# An antibody Fv against a bacterial DUF5666 domain-containing protein

Target, the DUF5666 domain-containing protein: MKRLQGVITFKDIGRGTWEFLSKDGQRYEIVGGDESLYQDGQQVTIRGNILKDAMSAGNIGPIFEVQSIED

Starting Fv: VH: EVQLVESGGGLVQPGGSLRLSCAASGFTIDDWAVHWVRQAPGKGLEWVASILTEADSIYYADSVKGRFTISADTSKNTAYLQMNSLRAEDTAVYYCARIEIDDEGHIWFAYWGQGTLVTVSS VL: DIQMTQSPSSLSASVGDRVTITCRASQSISNNLAWYQQKPGKAPKLLIYSASSLQSGVPSRFSGSRSGTDFTLTISSLQPEDFATYYCQQFYTIPFTFGQGTKVEIK

Predicted starting complex, target first:
């Protein structure tokens, strides 16, 4: 379980893609988690896993599957 | 006030080792990635490595992988760059830097130290 | 890795001249580009972030723009303190690569 702090942004690529920019400088496509996570410009802390076998449709980076949000 | 101060540079022979320090103040290195950027004499800038301890995130440039190790001591608010198997091409001024992030998902190096010189020469 | 091709490598200009420096990214990076000024013996100083946003305390004669993968730093009226080397840097993906630099010299 990996814990990341950063910012969520919406990218208008295809049907729309949600990007998470971690404070470590790595960008992720995010999936899963509560609907409240998906707010453009929201600064959040998320916990979850990197999906090693999944391909990012938007070429953002690796896919991070959110399991929980920390306030 | 955010400040970064590098130290530990010096003269070393090829194949040798040296450890650089980046002492941070005005922020905690737990919360922000620390990056190393180097500049060979008369040359451009090259990103080298980064660490964010809270995320267990460490990244290296291909040119230094397997030879350099970045680490941090959060109790001293200091990042380190352990440089092993040094080569002449590692001769450079080494800067540490901290990113800023905006709400549009952009980042940049807002804060830089003054640099420390590493010379690798016979 | 994303390559940043910066041009020109150097230029000579007079005080009052309009100066234009370009960087081209090897792939789309959106607005993930910064411009720095560096004087001899000093660390780089941030001028422009997010392709076009002026850093606080930087004179308004500096501006940045983007067209696709081409990025431009413009100095509208060159001043004596602007003689320096300028670098772009992309922040889209690790490793965060720089252009090779543009040295601006007094004519």
């Amino acid at each position: 379980m990996k814990r990341l702090q950063g910012v969520i942004t919406f990218k208008d690529i295809g049907r729309g893609t949600w990007e998470f920019l971690s404070k470590d400088g790595q960008r992720y496509e995010i999936v899963g988690g509560d609907e409240s996570l998906y707010q453009d410009g929201q600064q959040v802390t998320i916990r979850g896993n990197i999906l090693k076998d999944a391909m990012s449709a938007g070429n953002i980076g690796p896919i991070f599957e959110v399991q929980s949000i920390e306030d | 006030e955010v400040q970064l101060v590098e130290s530990g540079g010096g003269l070393v022979q090829p194949g040798g080792s040296l450890r650089l320090s980046c002492a941070a103040s005005g922020f905690t290195i737990d919360d922000w990635a620390v990056h190393w950027v180097r500049q060979a004499p008369g040359k451009g800038l090259e990103w080298v490595a980064s660490i964010l301890t809270e995320a267990d995130s460490i990244y290296y440039a291909d040119s230094v992988k397997g030879r350099f190790t970045i680490s941090a001591d959060t109790s001293k608010n200091t990042a380190y760059l352990q440089m092993n198997s040094l080569r002449a091409e590692d001769t450079a001024v080494y800067y540490c830097a901290r990113i800023e992030i905006d709400d549009e998902g952009h980042i940049w190096f807002a804060y830089w130290g003054q640099g420390t010189l590493v010379t690798v020469s016979s | 890795d994303i390559q940043m091709t910066q041009s020109p490598s150097s230029l000579s200009a007079s005080v009052g001249d309009r100066v234009t420096i370009t960087c081209r990214a090897s792939q789309s990076i959106s607005n993930n580009l910064a411009w720095y000024q560096q004087k001899p013996g000093k660390a780089p100083k941030l001028l422009i972030y997010s392709a076009s946003s002026l850093q606080s305390g930087v004179p308004s004669r500096f501006s940045g723009s983007r067209s696709g993968t081409d990025f431009t730093l413009t100095i509208s009226s060159l001043q004596p303190e602007d003689f320096a080397t300028y670098y772009c840097q992309q922040f889209y993906t690790i490793p965060f690569t720089f252009g090779q630099g543009t040295k601006v010299e007094i004519k």

The site lay on the target's strands and the K23–D24 loop. The heavy chain surrounded that loop and reached target K2 and R3, while both chains met target R27. Numbering is sequential along each chain, rather than by an antibody scheme. All structures and binding effects here were computed, not measured.

## Around target K23 and R27

The first mutant was heavy-chain I101→M + light-chain Y92→E. The isoleucine had rested on target K23, and the tyrosine had contacted target R27 and N59. Predicted binding was stronger, and this became the parent sequence. The methionine covered target V7, L21 and K23, while the glutamate kept a backbone hydrogen bond to R27 and added a salt bridge. Either hydrophobic coverage or charge pairing could have helped.

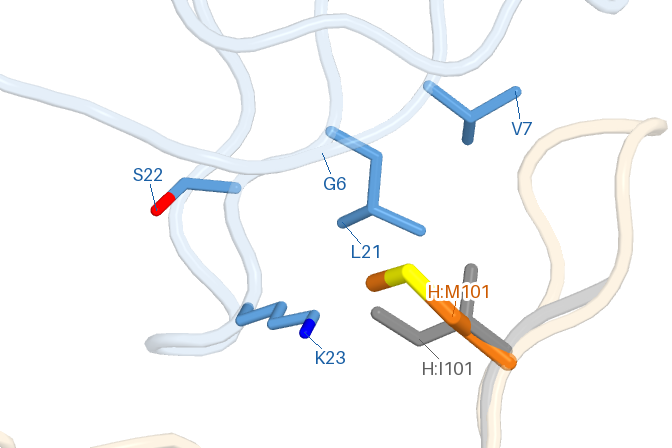
Heavy-chain I101→M near target V7, L21 and K23, with the old side chain gray, the new one orange and target residues blue. Each close-up shows one of several predicted models, with close polar atoms joined by dashes; only those that persist from model to model count as bonds in the text.

In heavy-chain D31→Q + A55→Y, the aspartate had grazed target K23 and the alanine backbone had hydrogen-bonded to target K2. The pair was predicted to weaken binding greatly. The glutamine remained peripheral, while the tyrosine lost the K2 bond and lay along target R3, L4 and Q5. Its bulk may have displaced the backbone.

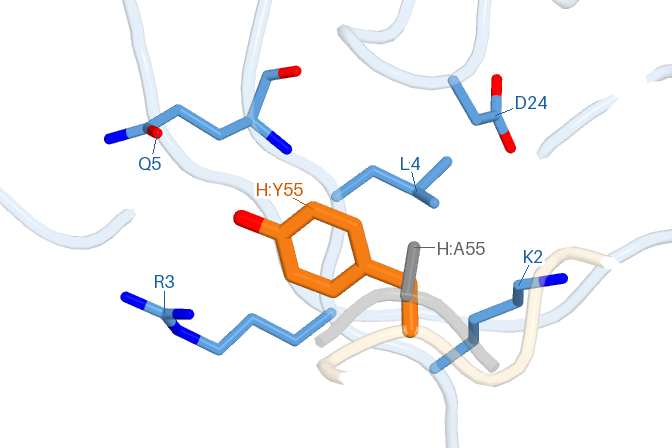
Heavy-chain A55→Y beside target K2, R3, L4 and Q5.

Heavy-chain D31→E + D103→L changed that same aspartate and another resting on target G41. The substitutions were predicted to stabilize the complex, and both were kept. The longer glutamate formed a salt bridge with target K23, and the leucine settled against target Q43. Either contact might explain the gain.

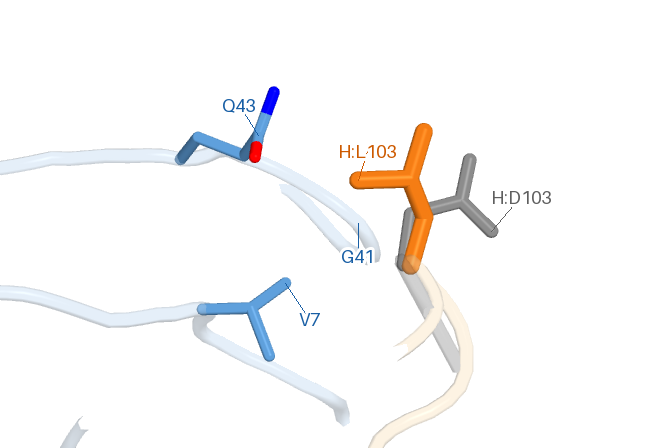
Heavy-chain D103→L with target V7, G41 and Q43.

Heavy-chain I99→R + L103→H replaced side chains lying against target K23 and Q43, respectively. Predicted binding was far weaker, and the Fv could not be placed reliably. An arginine beside K23 might have been repelled, but there were no dependable contacts to check.

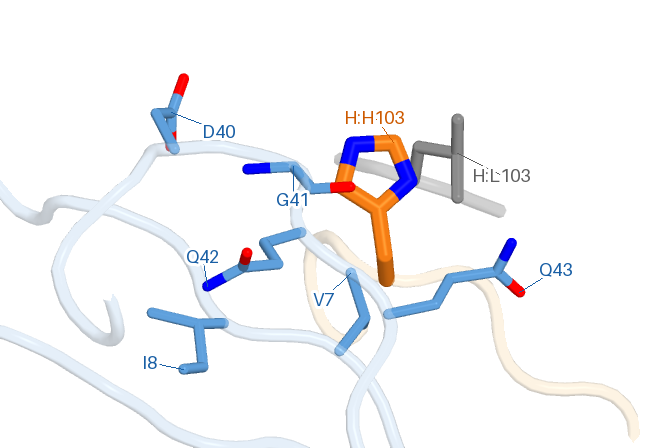
Heavy-chain L103→H laid onto the parent's pose, near target G41 and Q43.

Heavy-chain E31→L + A55→Y altered the salt-bridge partner of target K23 and the backbone partner of target K2. This was predicted to destabilize the complex severely. The leucine only brushed K23, and the tyrosine again abandoned K2 for target R3 and L4. Both lost polar contacts may have mattered.

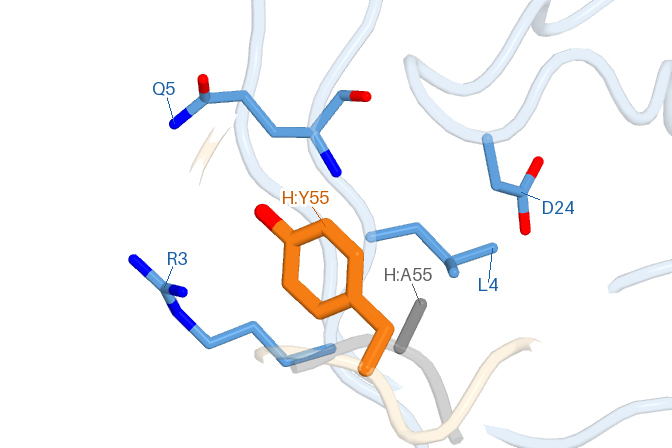
Heavy-chain A55→Y with target R3, L4 and Q5.

In heavy-chain D102→N + I107→P, the aspartate had skimmed target V7 and the isoleucine had leaned on target L21. Predicted binding strengthened, and both joined the parent sequence. Their own contacts were unchanged, but heavy-chain A33 and H35 gained hydrogen bonds to the backbone of target K23 and D24, and heavy-chain Y59 to target Q26. A changed CDR-H3 conformation may have seated the Fv more snugly.

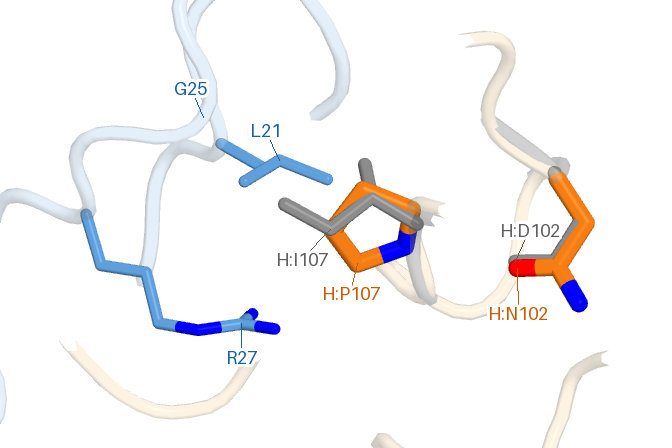
Heavy-chain D102→N + I107→P with target L21, G25 and R27.

## CDR-H1 and CDR-H2

Heavy-chain E31→D + L52→S shortened the acid paired with target K23 and the leucine covering target K23 and D24. Binding was predicted to weaken. The aspartate turned to target Q5, the serine retained only D24, and the new bonds to the target loop's backbone disappeared. Reduced support around K23 probably loosened the fit.

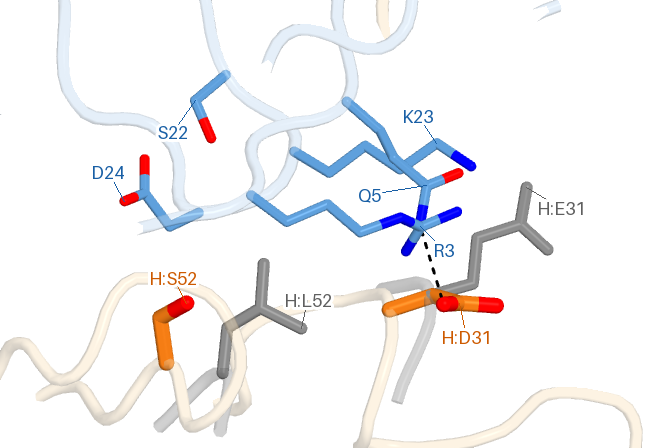
Heavy-chain E31→D + L52→S near target Q5, K23 and D24.

Heavy-chain E31→Q + E54→Y replaced the glutamates paired with target K23 and R3. Predicted binding fell sharply, with no trustworthy bound arrangement. Removing negative charge opposite basic residues was a plausible cause.

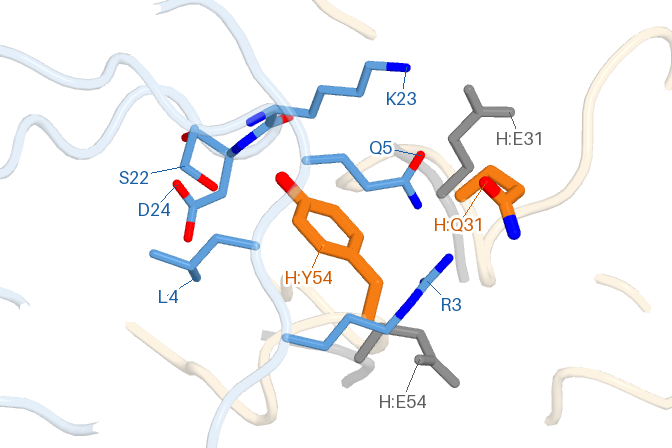
Heavy-chain E31→Q + E54→Y laid onto the parent's pose, near target R3 and K23.

## The backbone contacts with target R27 and K2

In heavy-chain G105→D + light-chain F96→Y, the glycine backbone had bonded to target R27, and the phenylalanine had covered target G25. The pair was predicted to destabilize the complex greatly, and no reliable pose emerged. Either site may have lacked room for added polar atoms.

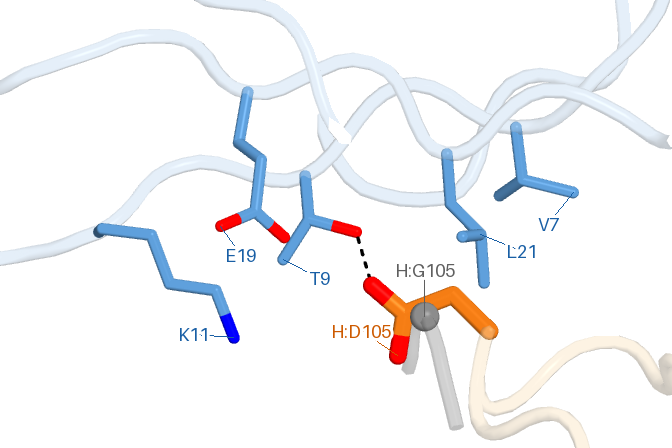
Heavy-chain G105→D near target T9, E19 and L21.

Heavy-chain A55→S + G105→Y changed the small residues whose backbones bonded to target K2 and R27. Predicted binding was much weaker, and the Fv's placement was uncertain. Crowding at either close approach was possible, though no contacts could confirm it.

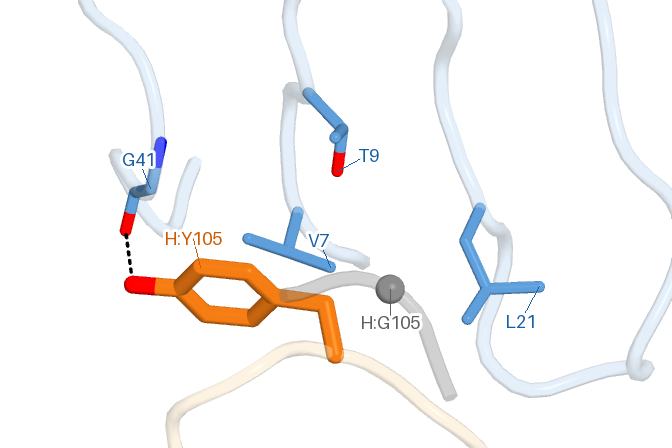
Heavy-chain G105→Y near target V7, T9 and L21.

Heavy-chain E54→D + A55→T altered the neighbours holding target R3 and K2. The prediction was a large loss of binding. Both interactions survived, and the threonine also touched target L4. However, heavy-chain A33, H35 and D56 lost hydrogen bonds to target K23, D24 and K2, suggesting that the shorter acid or the branched threonine had shifted the wider interface.

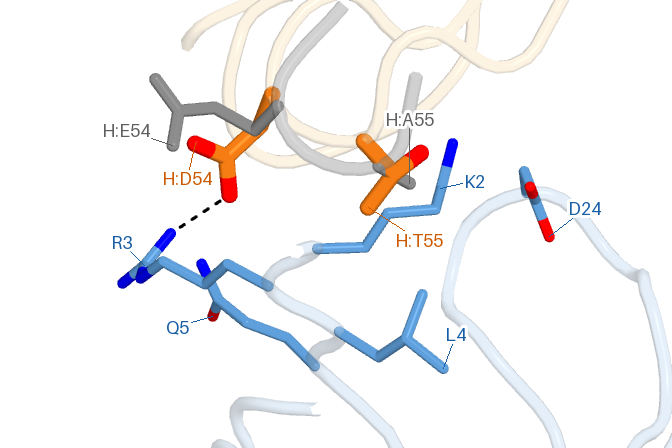
Heavy-chain E54→D + A55→T with target K2, R3 and L4.

## The target loop and its flanking strands

In heavy-chain E31→H + light-chain I94→N, the glutamate had paired with target K23 and the isoleucine had rested against target Q26. The mutant was predicted to bind far more weakly. The histidine hydrogen-bonded to target Q5 and the asparagine to Q26, while heavy-chain D56 lost its backbone bond to target K2. The new bonds apparently did not repay what was lost.

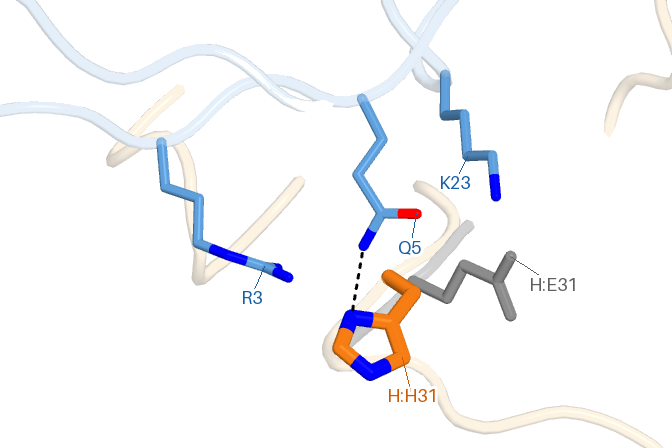
Heavy-chain E31→H with target R3, Q5 and K23.

Heavy-chain A55→D + light-chain N32→K replaced hydrogen-bond partners of target K2 and R27. This was predicted to destabilize the complex markedly. The aspartate kept its backbone bond but sat near target D24, and the lysine approached target K11 and R27. Like-charge repulsion at either site probably contributed, and the bonds to the target loop's backbone were lost.

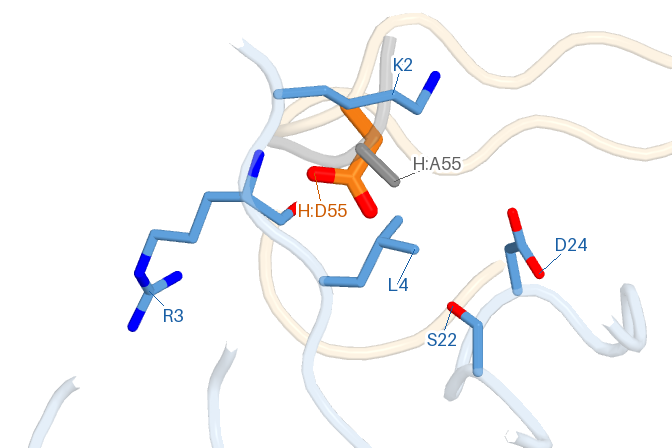
Heavy-chain A55→D near target K2 and D24.

Heavy-chain E31→D + M101→I restored two starting residues, replacing the salt-bridge partner of target K23 and the methionine spanning target V7, L21 and K23. Predicted binding was essentially unchanged, and the parent sequence stayed. The aspartate hydrogen-bonded to target Q5, and the isoleucine now covered target G6, V7 and L21. These contacts may have compensated, which made heavy-chain L52→S the likelier cause of the earlier loss with E31→D.

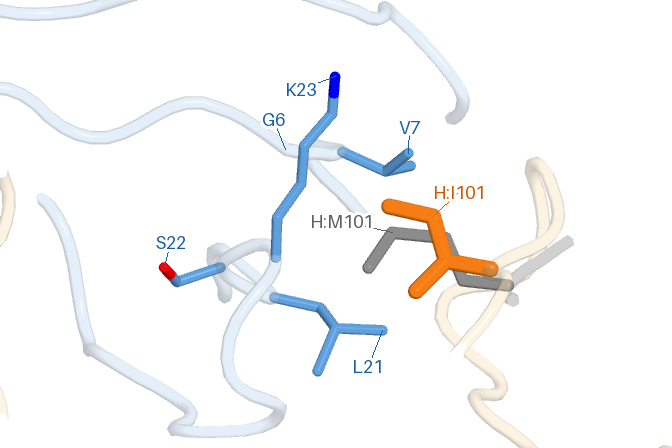
Heavy-chain M101→I with target G6, V7, L21 and K23.

In heavy-chain A55→V + L103→P, the old residues had contacted target K2 and Q43. Predicted binding dropped steeply. The valine traded the K2 bond for contact with target L4, heavy-chain D56 also lost its backbone bond to K2, and the proline scarcely reached the target. Both flanks seemed to fit less well.

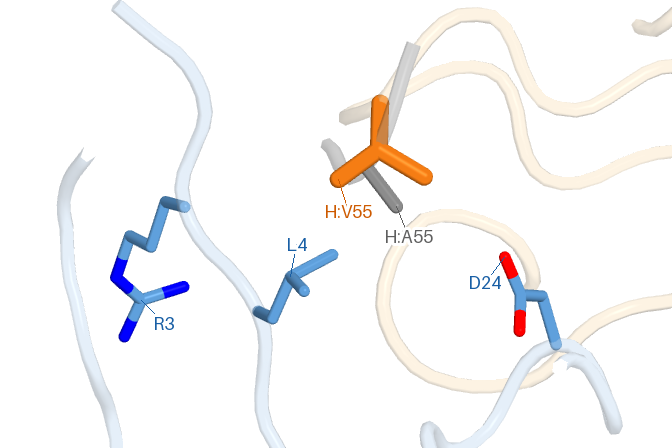
Heavy-chain A55→V beside target R3, L4 and D24.

Heavy-chain E31→H + G105→S changed partners of target K23 and R27. The substitutions were predicted to weaken binding greatly. The histidine again bonded to target Q5, while the serine kept the R27 bond and added contacts with target T9 and L21. Heavy-chain A33, H35 and I99 lost contacts with the target loop, which probably outweighed those additions.

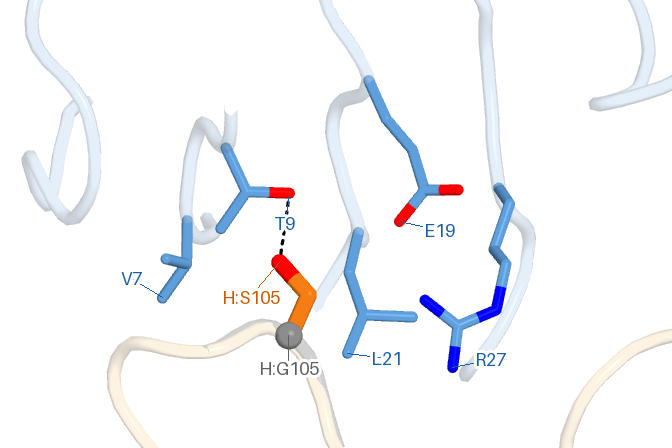
Heavy-chain G105→S with target T9, L21 and R27.

Heavy-chain E31→P + G105→P replaced the same partners of target K23 and R27. Predicted binding was far weaker, with no credible bound geometry. Proline restricts the backbone and lacks an amide hydrogen, so it may have distorted either loop.

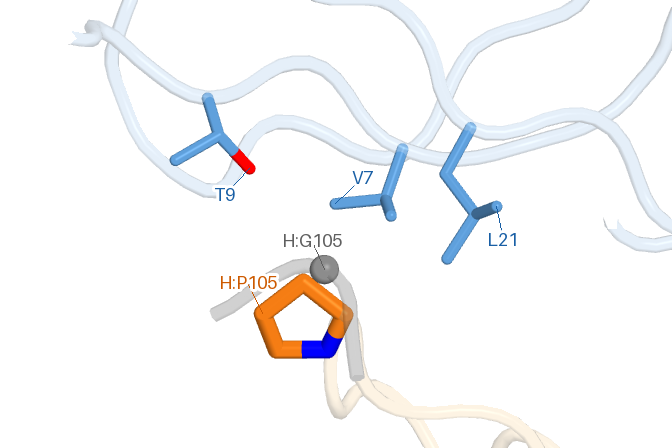
Heavy-chain G105→P near target V7, T9 and L21.

## The whole interface

The best design carried heavy-chain D31→E + I101→M + D102→N + D103→L + I107→P and light-chain Y92→E. Its predicted binding was far stronger than the starting Fv's, and its interface was modelled with confidence.

Final Fv: VH: EVQLVESGGGLVQPGGSLRLSCAASGFTIDEWAVHWVRQAPGKGLEWVASILTEADSIYYADSVKGRFTISADTSKNTAYLQMNSLRAEDTAVYYCARIEMNLEGHPWFAYWGQGTLVTVSS VL: DIQMTQSPSSLSASVGDRVTITCRASQSISNNLAWYQQKPGKAPKLLIYSASSLQSGVPSRFSGSRSGTDFTLTISSLQPEDFATYYCQQFETIPFTFGQGTKVEIK

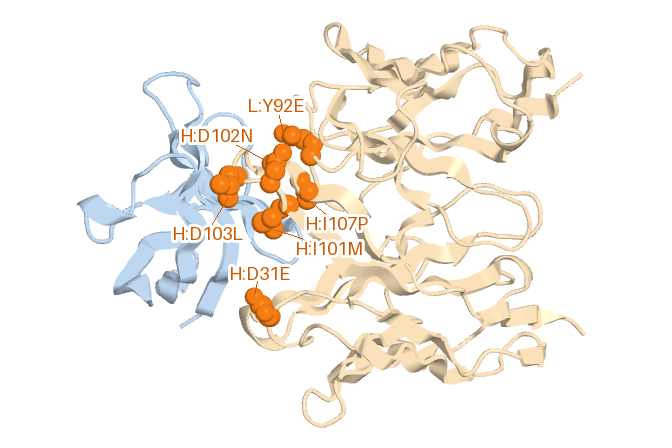
The final complex, with the target pale blue, the binder pale orange and side chains that differ from the start as orange spheres.

The predictions favored a close grip on the target's K23–D24 loop, with heavy-chain A33 and H35 bonding to its backbone and hydrophobic W32, L52 and I99 packed around it. They also favored nonpolar heavy-chain residues over the strands: methionine or isoleucine at 101 on target V7 and L21, proline at 107 on L21, and leucine at 103 on target Q43. Substitutions always came in pairs, so individual credit remained uncertain.

Acids suited the target's basic residues, with heavy-chain E31, E54 and D56 pairing with K23, R3 and K2. Aspartate at heavy-chain 31 was tolerated alongside isoleucine at 101. Target R27 was held by light-chain N32 and the backbones of heavy-chain G105 and light-chain F91 and E92, although the E92 salt bridge was absent from the final model.

Above all, the predictions favored keeping heavy-chain A55 and G105 small, since every mutant that changed either was predicted to bind far more weakly. They also argued against placing positive charge beside target K23 or R27, removing the heavy-chain acids at 31 and 54, and gaining peripheral contacts at the expense of the central loop.